# Mutating a minibinder against a bacterial cupin

The target is a bacterial cupin, a member of a family built around a small beta barrel. The site combines exposed strand residues with neighbouring loops, mixing nonpolar and charged side chains. All structures and binding outcomes described here are computed predictions, and none has been measured.

Target sequence: MSDKAPAGAPPAESAVPPEAPVLDPAAIGAKLGATDYPEPFRAAVAGRLRKRLGNPLGITSFGVNLTRLEPGAASALRHWHTRQDEFVYVLDGELTLVTDAGETVLRPGMCAGFPAGRPDGHQLVNRSDEPATYLEVGDRTAGDEAHYPDEDLRYDSVTDLFTHRDGTPW

Starting minibinder, 79 residues: SDEEIDKAIQAEIRVALARLAKENPDADNLALVDLLMAEVKKIRKRFGATKKQSEKARNFAYVLAADYLERVEEEENQQ

Here is the predicted structure of the unmutated complex.
């Protein structure tokens, strides 16, 4: 799940893998702006089109998503994870990476990595006038928390709850 | 006024989505979004939309399309 982690949790019920270990992303429906963020944060991922690749292939140790950001859209609220690594690879278009250090333009063929436990929030934003597509990978290490430097928001993967920073529910 | 222009753009986006959905019943979600955003670009140009108005128009379209696609999926799951 993009709002909690790019990897997302495995389905509650086991997925049946395809007969071959191959999947054509054209055969998968993209989810537009789907989010578990509480109000008032739900609009943060408007214009994000995500296809899960890993889950239908039966991969459980990490998530793999093919994600398109429409002009003006963001990958997520700016965040970092205590226990889960993230990796992104730009396939098409131009994306802006936002970190504590500022903004960096990523072009096709460029990648970025976000090691667990580094408290430098990251986010991709499409500041261009054209769609952009990237591959995102995230591990599913248990006990993770997501921290949001710019928002009064926290996610705890053990409880599966979004809270204020003080732990109270949204 | 700027508020009147925003409302007019939004009204045209609603009409465009309804038309595109009817005309393209086999389009998947990506294709429908592509078609809609091409129309939104034409609408923005026709109204001479500012950068701020264009951002509002795109965001309105994303939310409108997401709501529509979610309703379609729910209806298909009930069949």
């Amino acid at each position: 799940m993009s709002d909690k982690a790019p990897a997302g949790a495995p389905p509650a019920e086991s997925a049946v893998p395809p007969e071959a270990p191959v999947l054509d992303p054209a055969a998968i429906g993209a989810k537009l702006g789907a989010t578990d963020y509480p109000e008032p944060f739900r609009a943060a991922v408007a214009g994000r089109l995500r296809k899960r690749l890993g889950n239908p292939l039966g991969i459980t140790s990490f998530g793999v998503n093919l994600t398109r950001l429409e002009p003006g859209a963001a990958s997520a609220l700016r965040h970092w994870h205590t226990r889960q690594d993230e990796f992104v690879y730009v396939l098409d278009g131009e994306l802006t990476l936002v970190t504590d250090a500022g903004e960096t333009v990523l072009r096709p063929g460029m990648c970025a990595g976000f090691p667990a436990g580094r408290p430098d929030g990251h986010q991709l934003v499409n500041r261009s006038d054209e769609p952009a597509t990237y591959l995102e990978v995230g591990d599913r290490t248990a006990g993770d928390e997501a921290h949001y430097p710019d928002e009064d928001l926290r996610y705890d993967s053990v409880t599966d709850l979004f809270t204020h920073r003080d732990g109270t529910p949204w | 006024s700027d508020e009147e222009i925003d409302k007019a753009i939004q009204a045209e986006i609603r009409v465009a989505l309804a038309r595109l959905a009817k005309e393209n019943p086999d389009a998947d979600n990506l294709a429908l979004v592509d078609l809609l955003m091409a129309e939104v670009k034409k609408i923005r140009k026709r109204f001479g939309a500012t950068k701020k108005q264009s951002e509002k128009a795109r965001n309105f379209a994303y939310v409108l399309a997401a709501d529509y696609l979610e309703r379609v999926e729910e209806e298909e799951n009930q069949q």

At the start, the binder's second helix lays L30 and V33 against target L49. Binder N29 hydrogen-bonds to the backbone of target A30, and binder D34 forms a salt bridge with target R68. On the third helix, Y62 lies against target A46, G47 and E70, while A66 and L69 meet target L32, and E73 pairs with target K31. Each candidate is made from, and compared with, the working design, the best one so far.

## N59->Q

With N59->Q, the candidate comes out far ahead in the prediction and becomes the working design. The asparagine, on the third helix, has no steady partner, whereas glutamine hydrogen-bonds to the backbone of target A43. An extra methylene probably brings the same amide within reach.

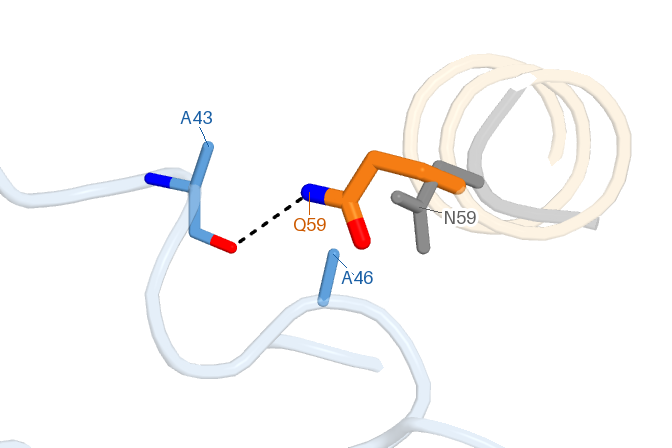
N59->Q, with the old side chain in gray, the new one in orange, and target A43 and A46 in blue. Each close-up shows one of several predicted models, with close polar atoms joined by dashes; only those that persist from model to model count as bonds in the text.

## N29->Q

The prediction puts N29->Q far behind. On the second helix, glutamine keeps the bond to target A30, adds one to the L32 backbone and rests against K31 and L32. However, binder L30, V33 and L69 lose their respective contacts with target A30, L49 and L32, suggesting that the longer side chain displaces useful packing.

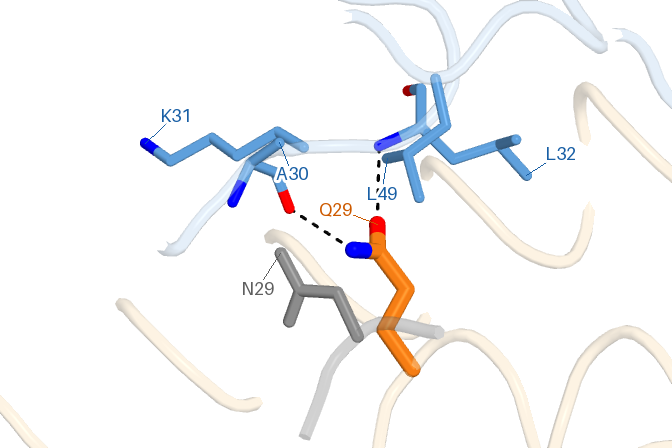
N29->Q beside target A30, K31, L32 and L49.

## L30->M

L30->M comes out ahead and is carried forward. In the working design, this second-helix leucine touches target A30 and L49. Methionine keeps both and also reaches R68, while binder V33 gains contact with target L32. A flexible, unbranched chain may follow this surface more closely.

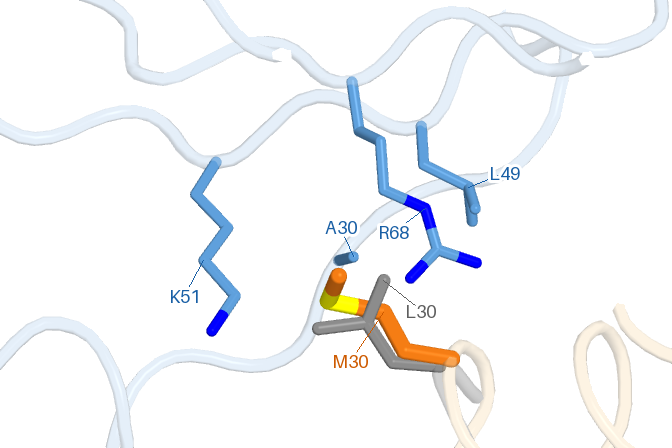
L30->M with target A30, L49, K51 and R68.

## V33->E

V33->E falls far behind in the prediction. Valine sits on the second helix against target L32, L49 and E70, and the glutamate candidate cannot be placed reliably. Putting a negative charge beside two leucines and another carboxylate is a likely cost.

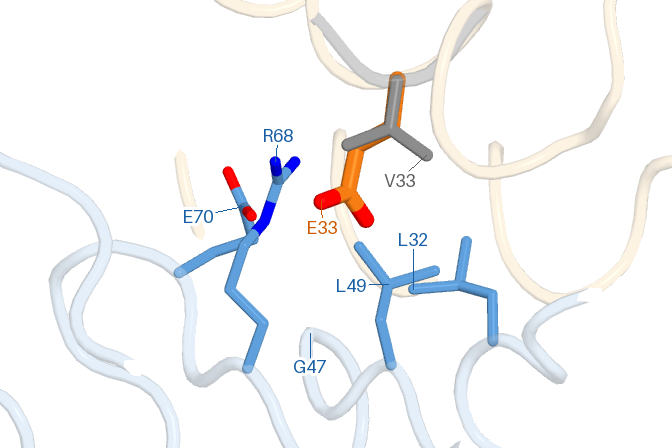
V33->E, overlaid on the earlier design's pose, near target L32, L49, R68 and E70.

## V63->A

Trimming the third helix with V63->A leaves the candidate behind. Valine only grazes target A43 and A46, and alanine makes no steady contact. Binder Q59 also loses its hydrogen bond, and V33 its contact with target L32, so the valine may support the interface indirectly.

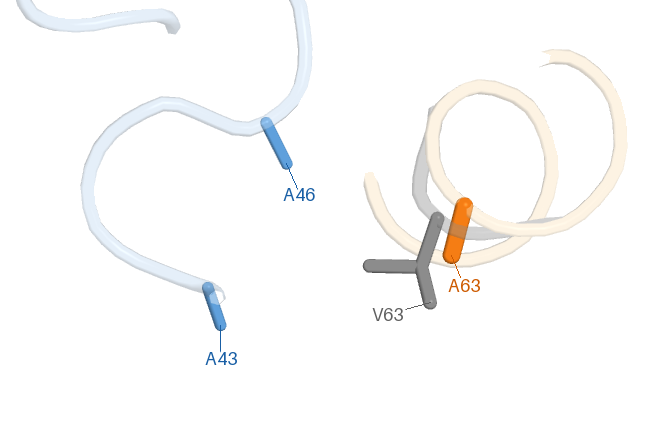
V63->A opposite target A43 and A46.

## V33->Q

The V33->Q candidate comes out far behind. Valine's packing against target L32, L49 and E70 gives way to an uncertain binding arrangement. Since glutamine is neutral, charge alone seems not to explain the glutamate result: length or polarity probably matters too.

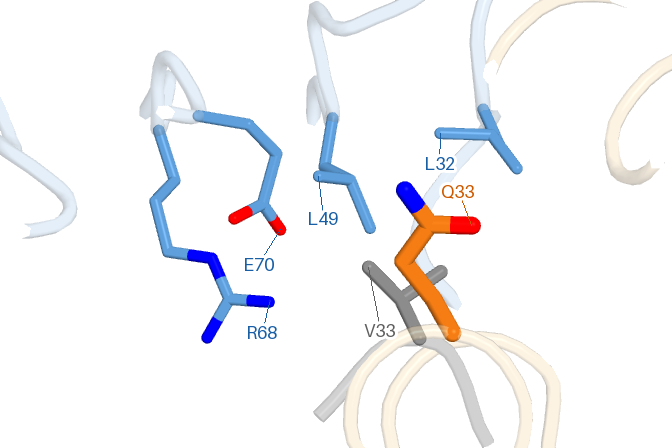
V33->Q among target L32, L49, R68 and E70.

## L69->N

In the prediction, L69->N lands behind. This third-helix leucine rests against target L32, which the shorter, polar asparagine hardly reaches. The lost hydrophobic contact is the likely cause.

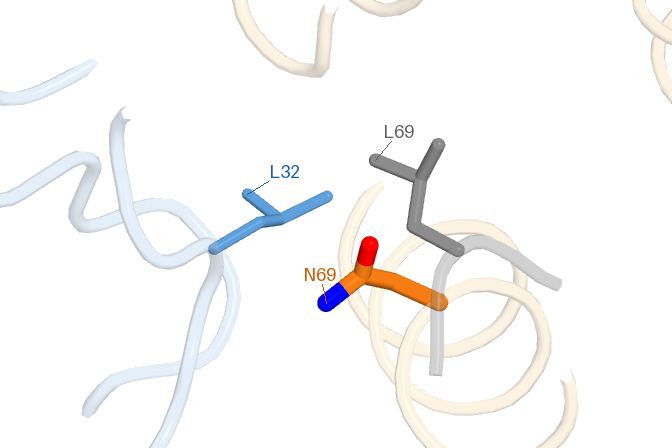
L69->N next to target L32.

## D34->W

D34->W comes out behind the working design. Aspartate bridges to target R68, despite the like charge of target E70 nearby, whereas tryptophan only brushes R68 and P131. Binder V33 also loses target L32. New salt bridges from binder K41 and R44 to target E130 and D129, and a bond from the M30 backbone to target R68, apparently fail to compensate.

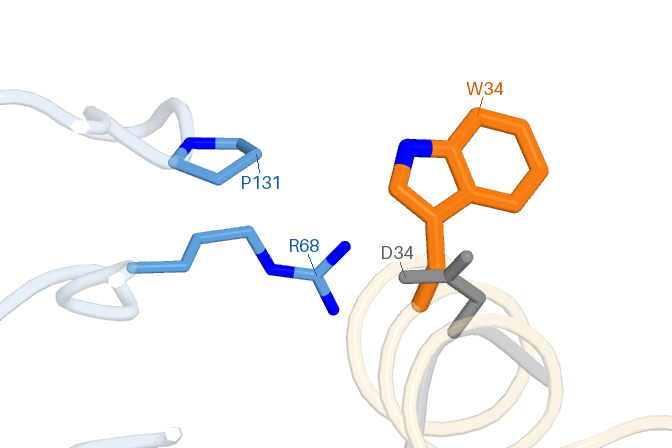
D34->W with target R68 and P131.

## A65->F

The mutation A65->F puts the candidate far behind. Alanine, on the third helix, makes marginal contact with target L32, and phenylalanine yields no dependable model of the complex. There may be too little room for a ring, though no contacts are available to confirm this.

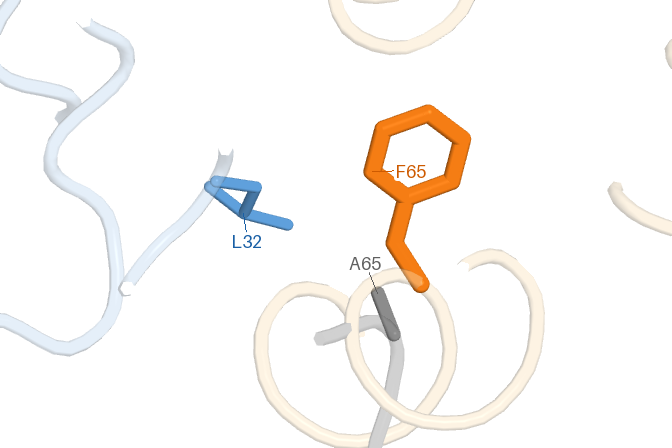
A65->F near target L32.

## Y62->T

Y62->T ends up far behind in the prediction. Threonine still meets target A46, G47 and E70 but lacks tyrosine's hydrogen bond to the P71 backbone. Binder K41, R58 and V63 gain contacts with target E130, D129 and A46 respectively, yet the broad ring and its far-reaching hydroxyl appear to be worth more.

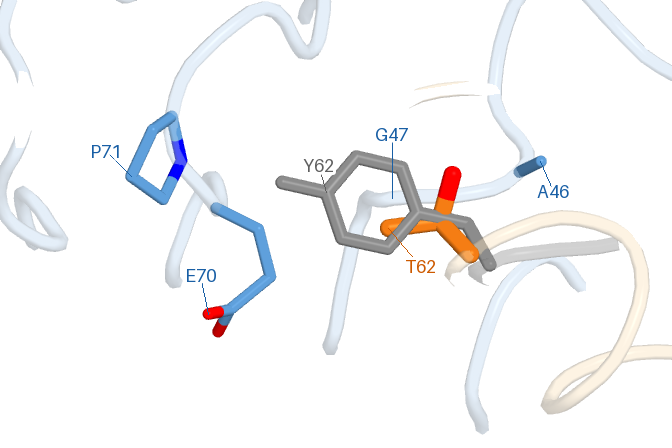
Y62->T against target A46, G47, E70 and P71.

## D34->H

With D34->H, the candidate comes out behind. Histidine trades the salt bridge for glancing contact with target R68 and P131. Binder M30 and K41 gain contacts, but Q59 loses its hydrogen bond, and V33 and L69 both lose target L32. Together with the tryptophan result, this suggests that the charge pair with R68 matters.

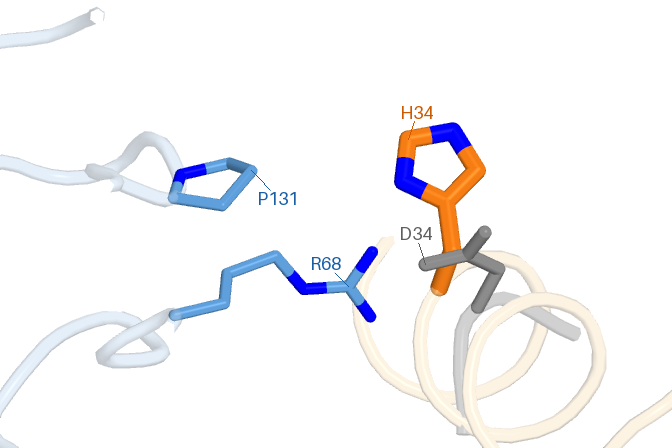
D34->H beside target R68 and P131.

## Q59->W

The prediction places Q59->W far behind. Tryptophan lies against target A43 and A46 but gives up glutamine's bond to the A43 backbone. Asparagine also lacks that bond, so a well-placed donor seems more useful here than bulk.

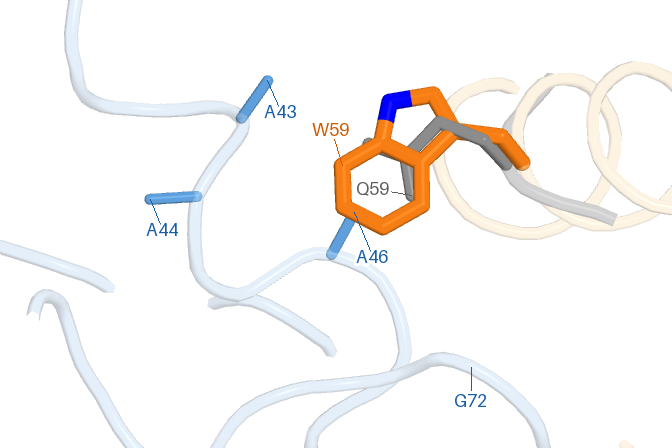
Q59->W with target A43, A44, A46 and G72.

## M30->E

M30->E comes out about level, and the working design keeps methionine. Glutamate still touches target A30 and exchanges packing against L49 and R68 for a salt bridge with K51. The gain and the loss plausibly cancel.

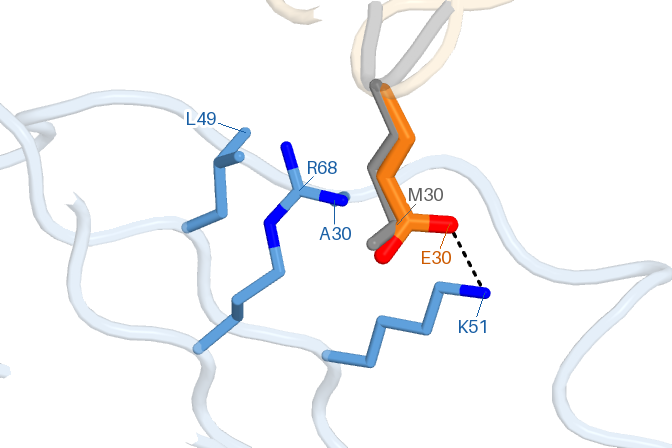
M30->E among target A30, L49, K51 and R68.

## L69->W

L69->W drops far behind in the prediction. Unlike leucine, tryptophan finds no steady hold on target L32, and binder V33 loses target L49. With asparagine also behind, the position seems to need a suitable size as well as nonpolar character.

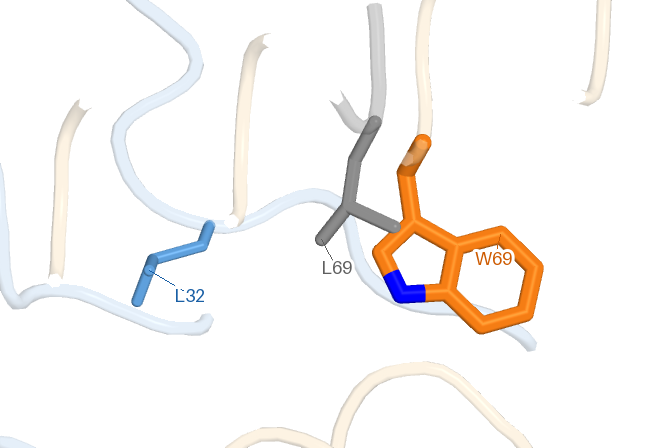
L69->W near target L32.

## R58->I

The candidate carrying R58->I comes out far behind. This third-helix arginine only skims target P71, yet with isoleucine the binder has no reliable placement. The contacts do not explain so large an effect.

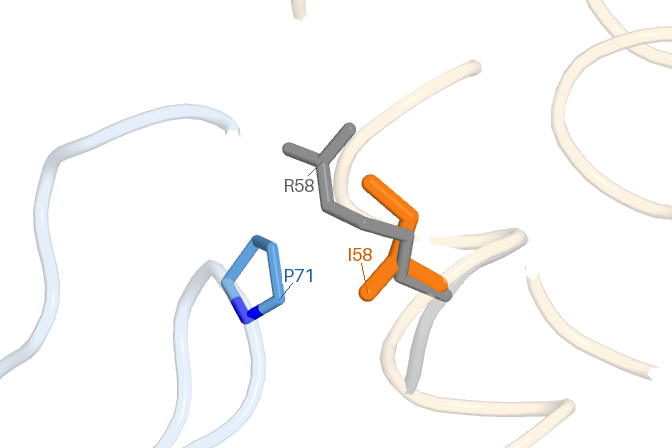
R58->I, superimposed on the earlier design's pose, beside target P71.

## V63->I

V63->I finishes roughly even in the prediction, so valine stays. Both side chains lightly touch target A43 and A46. Given the alanine result, valine's bulk appears useful and also sufficient.

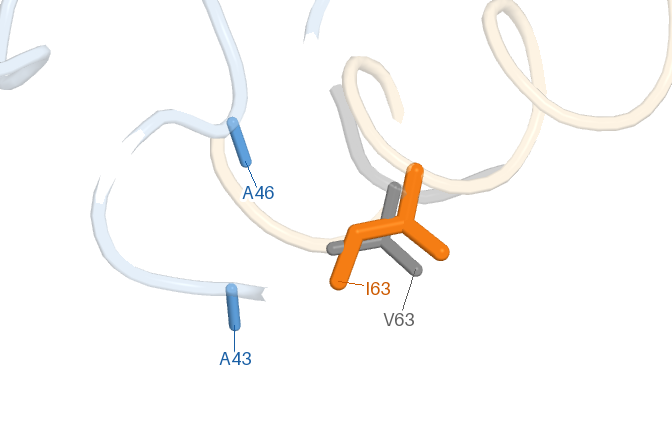
V63->I facing target A43 and A46.

## A66->R

A66->R comes out ahead in the prediction and joins the working design. Alanine touches only target L32. Arginine keeps that contact, extends to target G33 and hydrogen-bonds to the backbone of target R42. This brings two positive charges close, but binder E70 gains a salt bridge with R42, which may offset the repulsion.

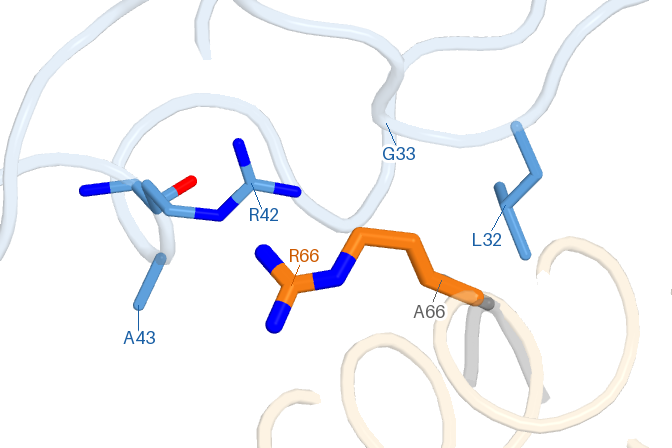
A66->R with target L32, G33, R42 and A43.

## The resulting design

The best design carries N59->Q, L30->M and A66->R. It comes out far ahead of the start in the prediction, with a confidently modelled interface.

Final sequence: SDEEIDKAIQAEIRVALARLAKENPDADNMALVDLLMAEVKKIRKRFGATKKQSEKARQFAYVLARDYLERVEEEENQQ

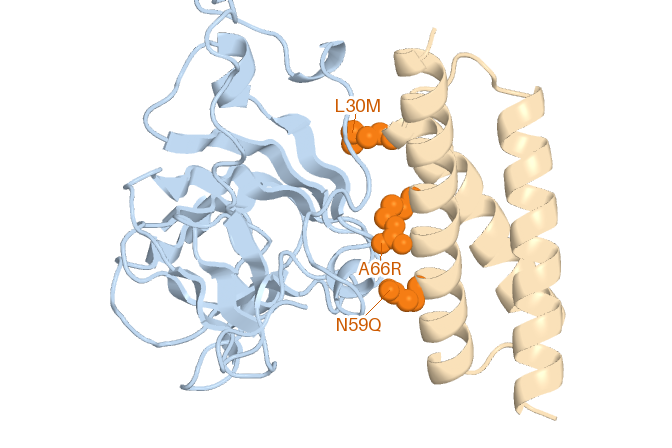
The final complex, with the target in pale blue, the binder in pale orange and the mutated side chains as orange spheres.

## What this target wants from a binder

The predictions favor moderately sized nonpolar side chains over target L32 and L49: valine at binder position 33, leucine at 69 and methionine at 30, where a glutamate paired with target K51 does about as well.

Around that patch, they favor hydrogen-bond donors of just the length to reach the target's backbone: binder N29 to A30, Q59 to A43, Y62 to P71 and R66 to R42. Acidic binder residues complete the modelled interface, with D34, E70 and E73 pairing with target R68, R42 and K31, although only D34 is tested by mutation.

The predictions argue against long polar side chains at binder position 33, aromatic replacements at 34, 59, 65 and 69, lengthening N29, and shrinking Y62, V63 or L69. They also favor keeping R58, despite its slight contact. A new contact is best judged alongside whatever the rest of the interface loses.